A tyrosine on a helix, set among aspartates and isoleucines, marks the binding site on this target, a putative nuclease from a predicted bacterial toxin-antitoxin system. The binder is a nanobody. Every structure and outcome here comes from evaluating computer models of the interface, with nothing measured.

Target sequence: MKFLLDAHLPPSLKKVFLDRGFDTIHTLDLPLQNDTDDSTINRIVTEQERILITKDDDFYDTFIIKQIPVKLVLVKTGNISKNDLKELFEVNLDRIITLLDDNDLLILTKKTLFGYNQ

Starting nanobody: QVQLVESGGRLVQTGGSLRLSCAASGDSISNMLMGWFRQAPGKEREFVAAINASGDNTYYADSVAGRFTISRDNAKNTVALQMNSLKPEDTAIYYCAAITKDYYTRPKIYWGQGTQVTVSS

Numbering runs sequentially along each chain, without an antibody scheme. The tyrosine is target Tyr60, and the binder's CDR3 loop lies against it and nearby Ile64. CDR1, CDR2 and the framework meet the helical stretch from target Asp58 to Lys66. Each candidate is made from, and compared with, the best design so far, called the parent.

Within the binder, changing Leu33 to Tyr and Thr105 to Tyr together sharply decreases predicted affinity. In the parent, Leu33 of CDR1 rests against target Asp61 and Ile65, and Thr105 of CDR3 forms a backbone hydrogen bond with target Tyr116. The candidate cannot be placed reliably on the target. Two added rings might crowd the interface, but this pair cannot tell us which edit matters. The parent stays.

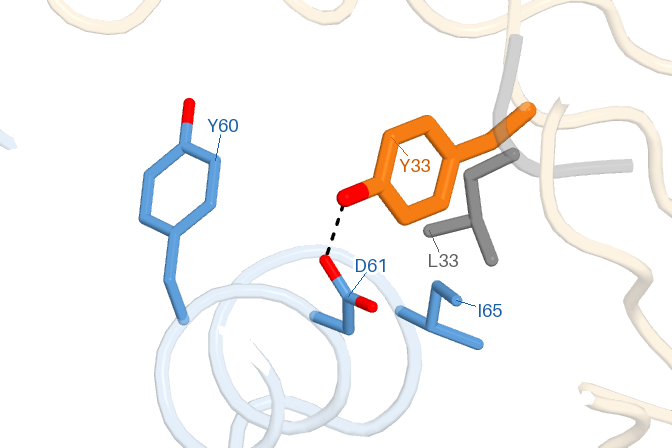
Binder Leu33 to Tyr near target Tyr60, Asp61 and Ile65, with the old side chain gray, the new one orange and target residues blue. Throughout, dashed lines are the polar contacts of just the one model drawn; the text follows the consensus of the predictions, so the two can differ.

Next comes Asn57 to Ser in CDR2, and predicted binding improves. Both side chains hydrogen-bond to target Asp58, while binder Leu33 loses its contact with target Ile65. A short hydroxyl may serve that carboxylate more comfortably than an amide, though the contacts show no obvious gain. Ser57 is carried forward.

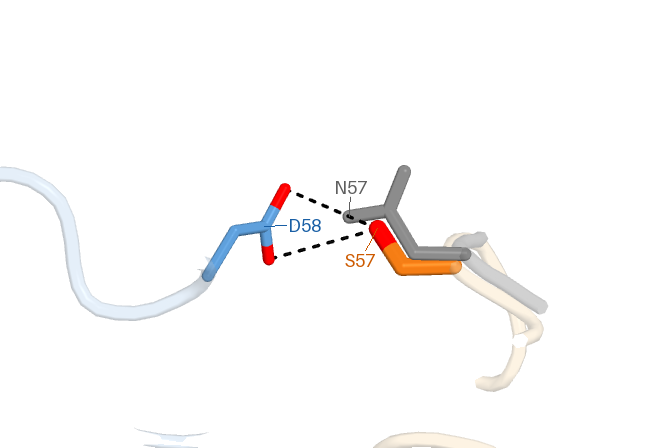
Binder Asn57 to Ser, with target Asp58.

Here Asp102 to Tyr in CDR3 is examined, and modelled binding is enhanced. The residue bonds to target Tyr60 through its backbone before and after, and the ring finds no new partner. One plausible benefit is the removal of a negative charge near a surface carrying target Asp57, Asp58 and Asp61. Tyr102 joins the parent.

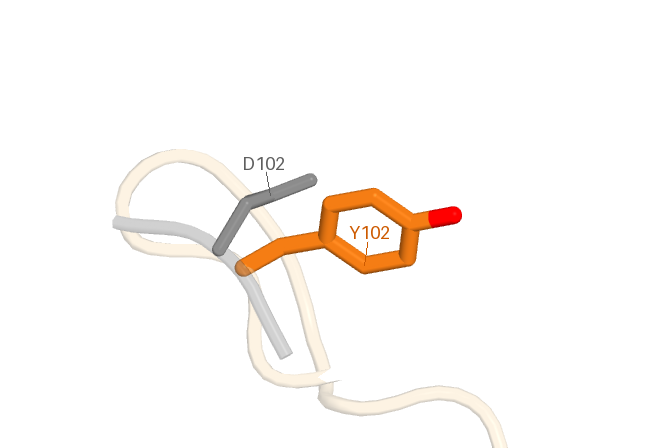
Binder Asp102 to Tyr, with no target residue close enough to draw.

Changing Tyr103 to Asp, also in CDR3, seems to hurt predicted binding badly. The tyrosine hydrogen-bonds to target Asp57 and nestles among that residue, Tyr60, Leu74, Lys76 and Ile107. With aspartate, no trustworthy binding position emerges. The edit probably empties a partly hydrophobic pocket while bringing like charges together, and it is dropped.

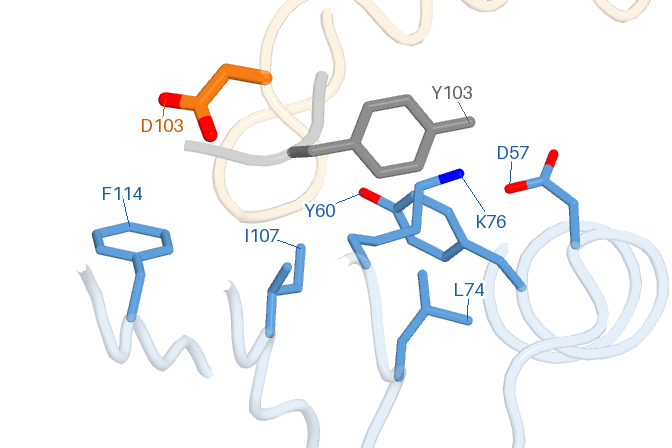
Binder Tyr103 to Asp, laid onto the parent's pose, with target Asp57, Tyr60, Leu74, Lys76, Ile107 and Phe114.

The Leu33 to Asn edit greatly decreases the binder's expected affinity. In this parent, leucine leans only on target Asp61, yet replacing it leaves the complex without a dependable model. Asparagine is similar in size but polar, so leucine's shape and hydrophobicity may matter more than its modest contact suggests. Leu33 remains.

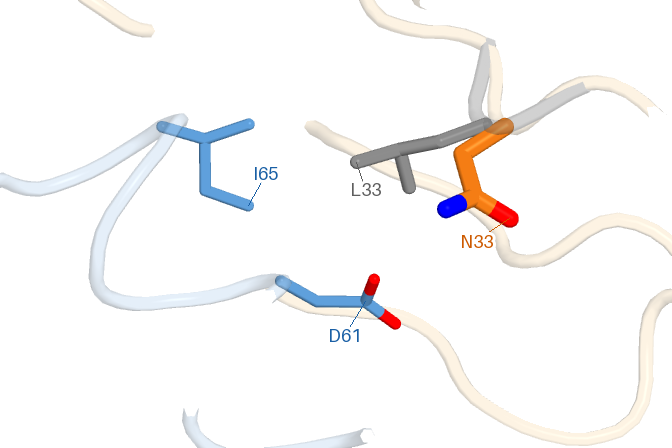
Binder Leu33 to Asn, laid onto the parent's pose, with target Asp61 and Ile65.

With Thr100 to Arg and Tyr104 to Asp, both in CDR3, computed binding improves. Position 100 has no consistent target contact either way, and position 104 only grazes target Phe114 with either side chain. The contacts do not explain the gain, and neither edit can be credited alone. Both pass into the new parent.

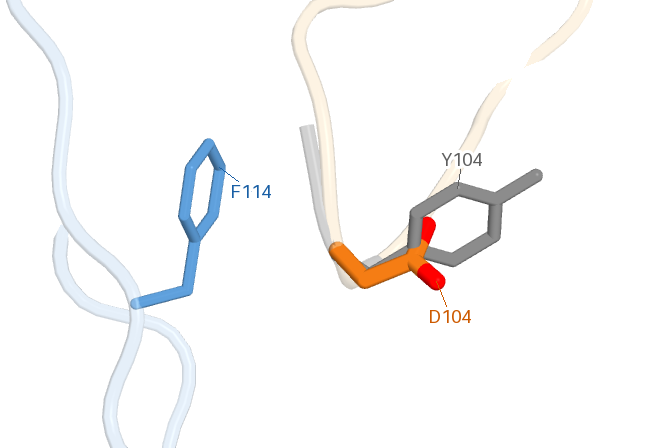
Binder Tyr104 to Asp, with target Phe114.

When Ile99 to Leu is examined in CDR3, predicted binding is greatly diminished. Both isomers touch target Ile64, but the surroundings change. Binder Tyr59 loses a hydrogen bond to target Asp61, and binder Arg106 and Pro107 no longer lie against target Tyr116. Leu33 regains target Ile65 and Asp104 gains a backbone bond to target Tyr116, evidently without compensating. Isoleucine's branch close to the backbone may help set the loop's shape, and it is retained.

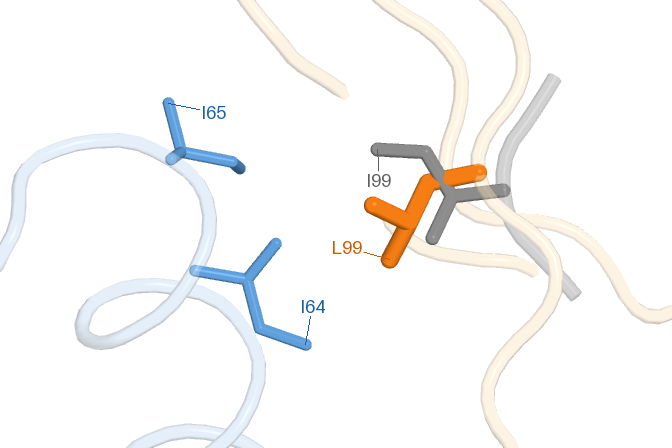
Binder Ile99 to Leu, with target Ile64 and Ile65.

Swapping Tyr103 to Val seems to hurt modelled binding. Valine keeps none of the tyrosine's contacts. Its neighbours adjust: binder Tyr102 now bonds to target Asp57 and leans on Tyr60, while Lys101 takes over the backbone bond to that target tyrosine. Binder Arg106 also loses its bond to target Asn117. Valine is hydrophobic but probably too short to reach the pocket, so the parent stands.

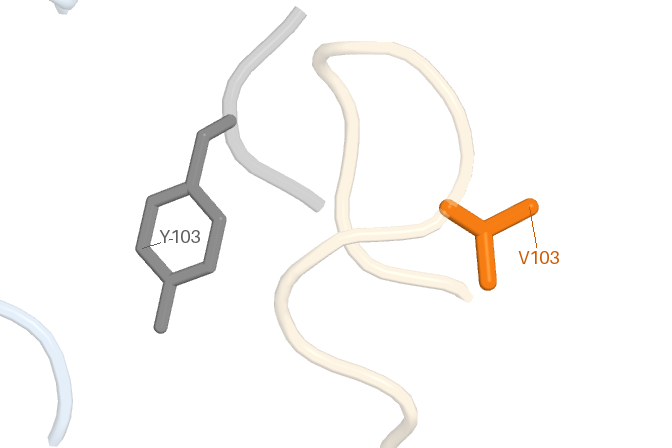
Binder Tyr103 to Val, with the parent laid onto the new pose and no target residue close enough to draw.

Within CDR3, the Lys101 to Asp change steeply decreases predicted affinity. Lysine does two jobs: its charged tip forms salt bridges with target Asp57 and Asp61, and its carbon chain lies along target Tyr60 and Ile64. The candidate has no convincing bound arrangement. Aspartate likely repels the two acids and offers little for the hydrophobic contact. It is set aside.

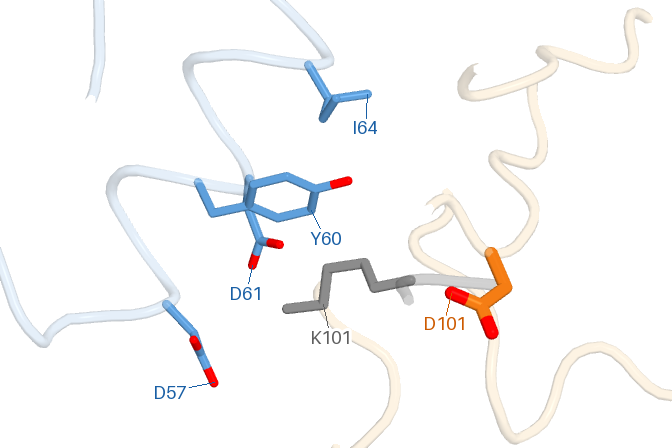
Binder Lys101 to Asp, with target Asp57, Tyr60, Asp61 and Ile64.

For Tyr103 to Met, expected binding roughly holds. Methionine only brushes target Lys76, Ile107, Thr109 and Phe114, and the hydrogen bond to target Asp57 disappears, as does binder Tyr102's backbone bond to target Tyr60. Those light contacts hardly explain the tie. Read alongside valine and aspartate, it suggests that a long, uncharged side chain can suffice. With no clear gain, Tyr103 stays.

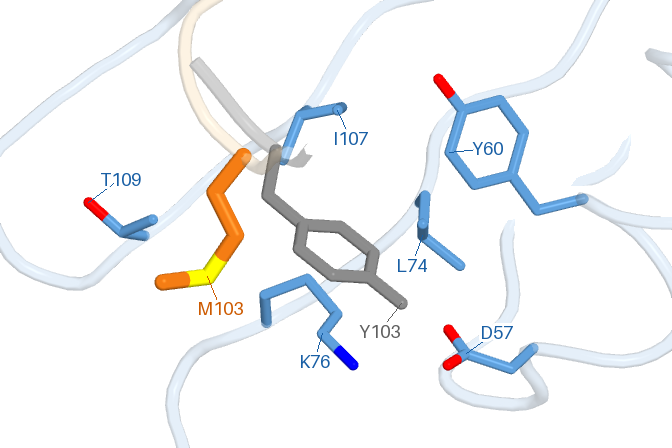
Binder Tyr103 to Met, with target Asp57, Tyr60, Leu74, Lys76, Ile107 and Thr109.

Here the edit is Arg106 to Val in CDR3, and computed binding is diminished. Both residues sit against target Tyr116, but only arginine hydrogen-bonds to the backbone of target Asn117. Losing that long donor is the likely cost, even though binder Leu33 recovers its contact with target Ile65. The parent keeps Arg106.

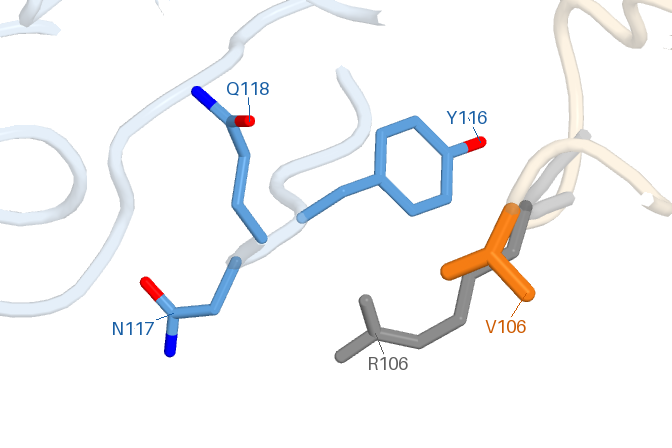
Binder Arg106 to Val, with target Tyr116, Asn117 and Gln118.

On its own, Leu33 to Tyr seems to hurt predicted binding severely. Locally it looks attractive, since tyrosine hydrogen-bonds to target Asp61 and reaches Ile65, but the whole binder shifts. Binder Lys101 gains contacts with target Tyr60 and Asp61, and Tyr102 with target Asp57. Meanwhile, CDR2 loses its hydrogen bonds from Ser57 to target Asp58 and from Tyr59 to target Asp58 and Asp61. The ring appears to win its contacts by displacing that loop, and the edit is discarded.

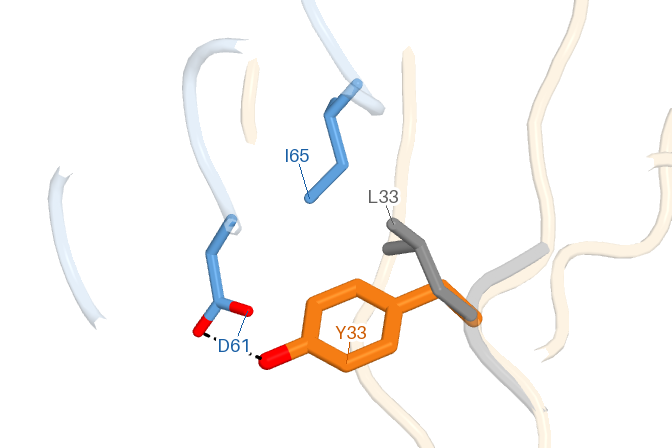
Binder Leu33 to Tyr, with the parent laid onto the new pose, beside target Asp61 and Ile65.

Changing Tyr59 to Arg in CDR2 and Asp104 to Asn in CDR3 decreases the binder's modelled affinity. Tyr59 bonds to target Asp58 and Asp61 and covers Asp61, Thr62 and Ile65. Arginine makes a salt bridge to Asp58, bonds to its backbone and engages Thr62, but gives up Asp61 and Ile65. Binder Leu33 picks up target Ile65, and position 104 still just skims target Phe114. The lost ring may outweigh the new salt bridge, although the two edits cannot be separated. Neither is kept.

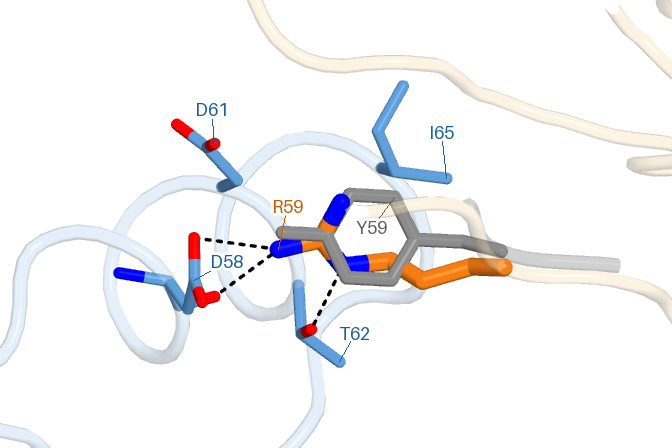
Binder Tyr59 to Arg, with target Asp58, Asp61, Thr62 and Ile65.

Next are Lys101 to Glu and Arg106 to Thr, and predicted binding worsens markedly. The parent's lysine pairs with target Asp57 and Asp61, and its arginine holds target Tyr116 and Asn117. Without them, the binder finds no credible placement. Repulsion at 101 and lost reach at 106 would both fit the earlier single edits, but their shares are unknown. The parent is unchanged.

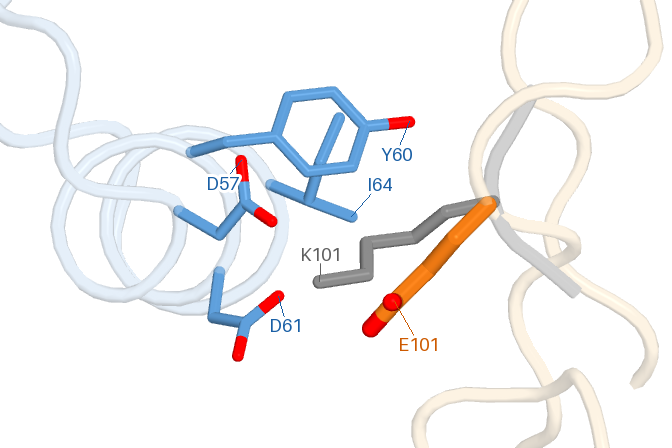
Binder Lys101 to Glu, with target Asp57, Tyr60, Asp61 and Ile64.

When Ile109 to Thr is examined, computed binding is essentially unaffected. This CDR3 position makes no lasting target contact with either residue, which probably explains why a smaller, more polar side chain is tolerated. The parent retains Ile109.

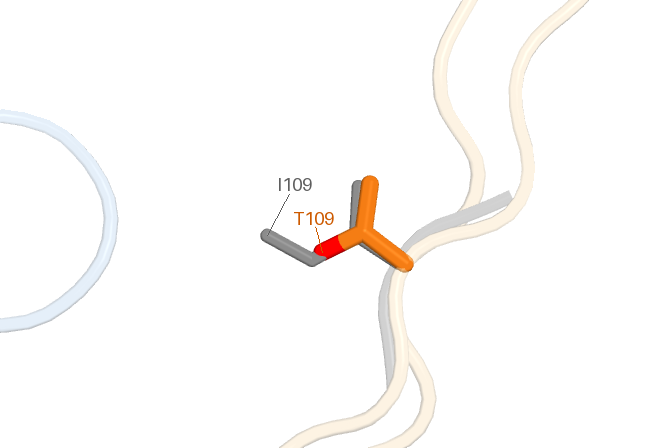
Binder Ile109 to Thr, with no target residue close enough to draw.

The Lys101 to Met edit seems neutral for predicted binding. Methionine still lies along target Tyr60 and Ile64, but both salt bridges vanish, and binder Tyr103 no longer presses against target Asp57. The positive charge therefore looks dispensable when a long nonpolar chain remains. The acidic replacements more likely suffered from repulsion or poorer packing than from missing salt bridges alone. Lys101 stays.

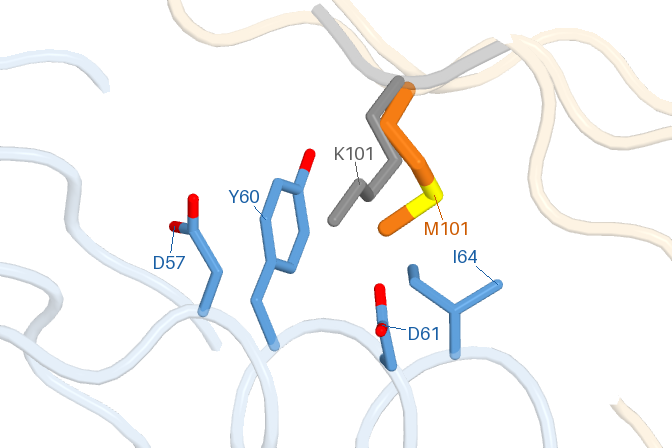
Binder Lys101 to Met, with target Asp57, Tyr60, Asp61 and Ile64.

Within CDR1, the Leu33 to Glu change strongly decreases expected affinity. Leucine's contact with target Asp61 gives way to a complex too uncertain to interpret. A carboxylate beside that aspartate would probably be repelled, though the results with asparagine and tyrosine suggest that shape and polarity matter too. The edit is not kept.

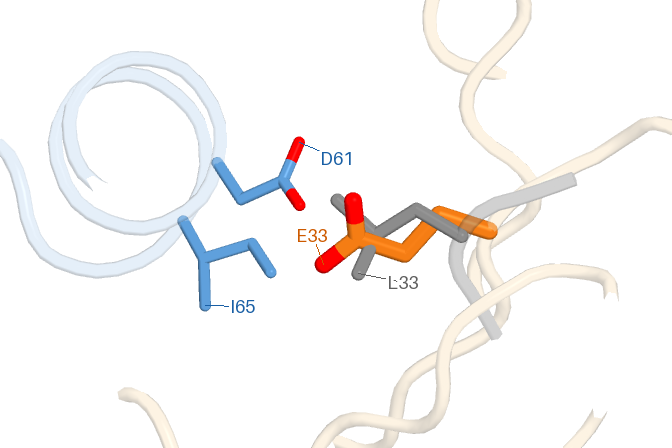
Binder Leu33 to Glu, with target Asp61 and Ile65.

The best design overall carries Asn57 to Ser, Thr100 to Arg, Asp102 to Tyr and Tyr104 to Asp. It is predicted to bind far better than the starting nanobody, and its interface is modelled with confidence.

Final nanobody: QVQLVESGGRLVQTGGSLRLSCAASGDSISNMLMGWFRQAPGKEREFVAAINASGDSTYYADSVAGRFTISRDNAKNTVALQMNSLKPEDTAIYYCAAIRKYYDTRPKIYWGQGTQVTVSS

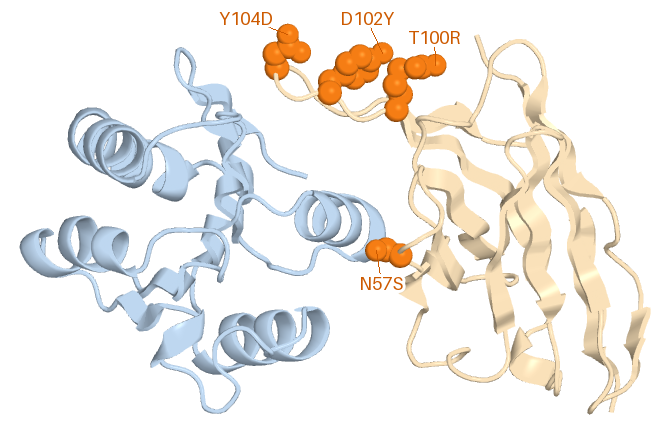
The whole final complex, with the target pale blue, the binder pale orange and side chains that differ from the start as orange spheres.

For this target, the predictions favor a binder that covers the hydrophobic residues of the helical face while offering hydrogen bonds to its acids. At target Tyr60 and Ile64, that means isoleucine at binder position 99 and a long chain, lysine or methionine, at 101, with Pro107 alongside. The pocket by target Leu74 and Ile107 suits tyrosine or methionine at 103. Target Asp58 and Asp61 are well served by binder Ser57 and Tyr59, with Leu33 nearby, and target Tyr116 and Asn117 by binder Arg106. Framework Phe47 and Tyr60 of the binder also meet target Ile65 and Lys66, though neither is tested.

The models prefer tyrosine to aspartate at binder position 102, and favor Arg100 and Asp104 as a pair. They argue against acids at 33, 101 and 103, asparagine or tyrosine at 33, valine at 103 or 106, and even the conservative leucine at 99.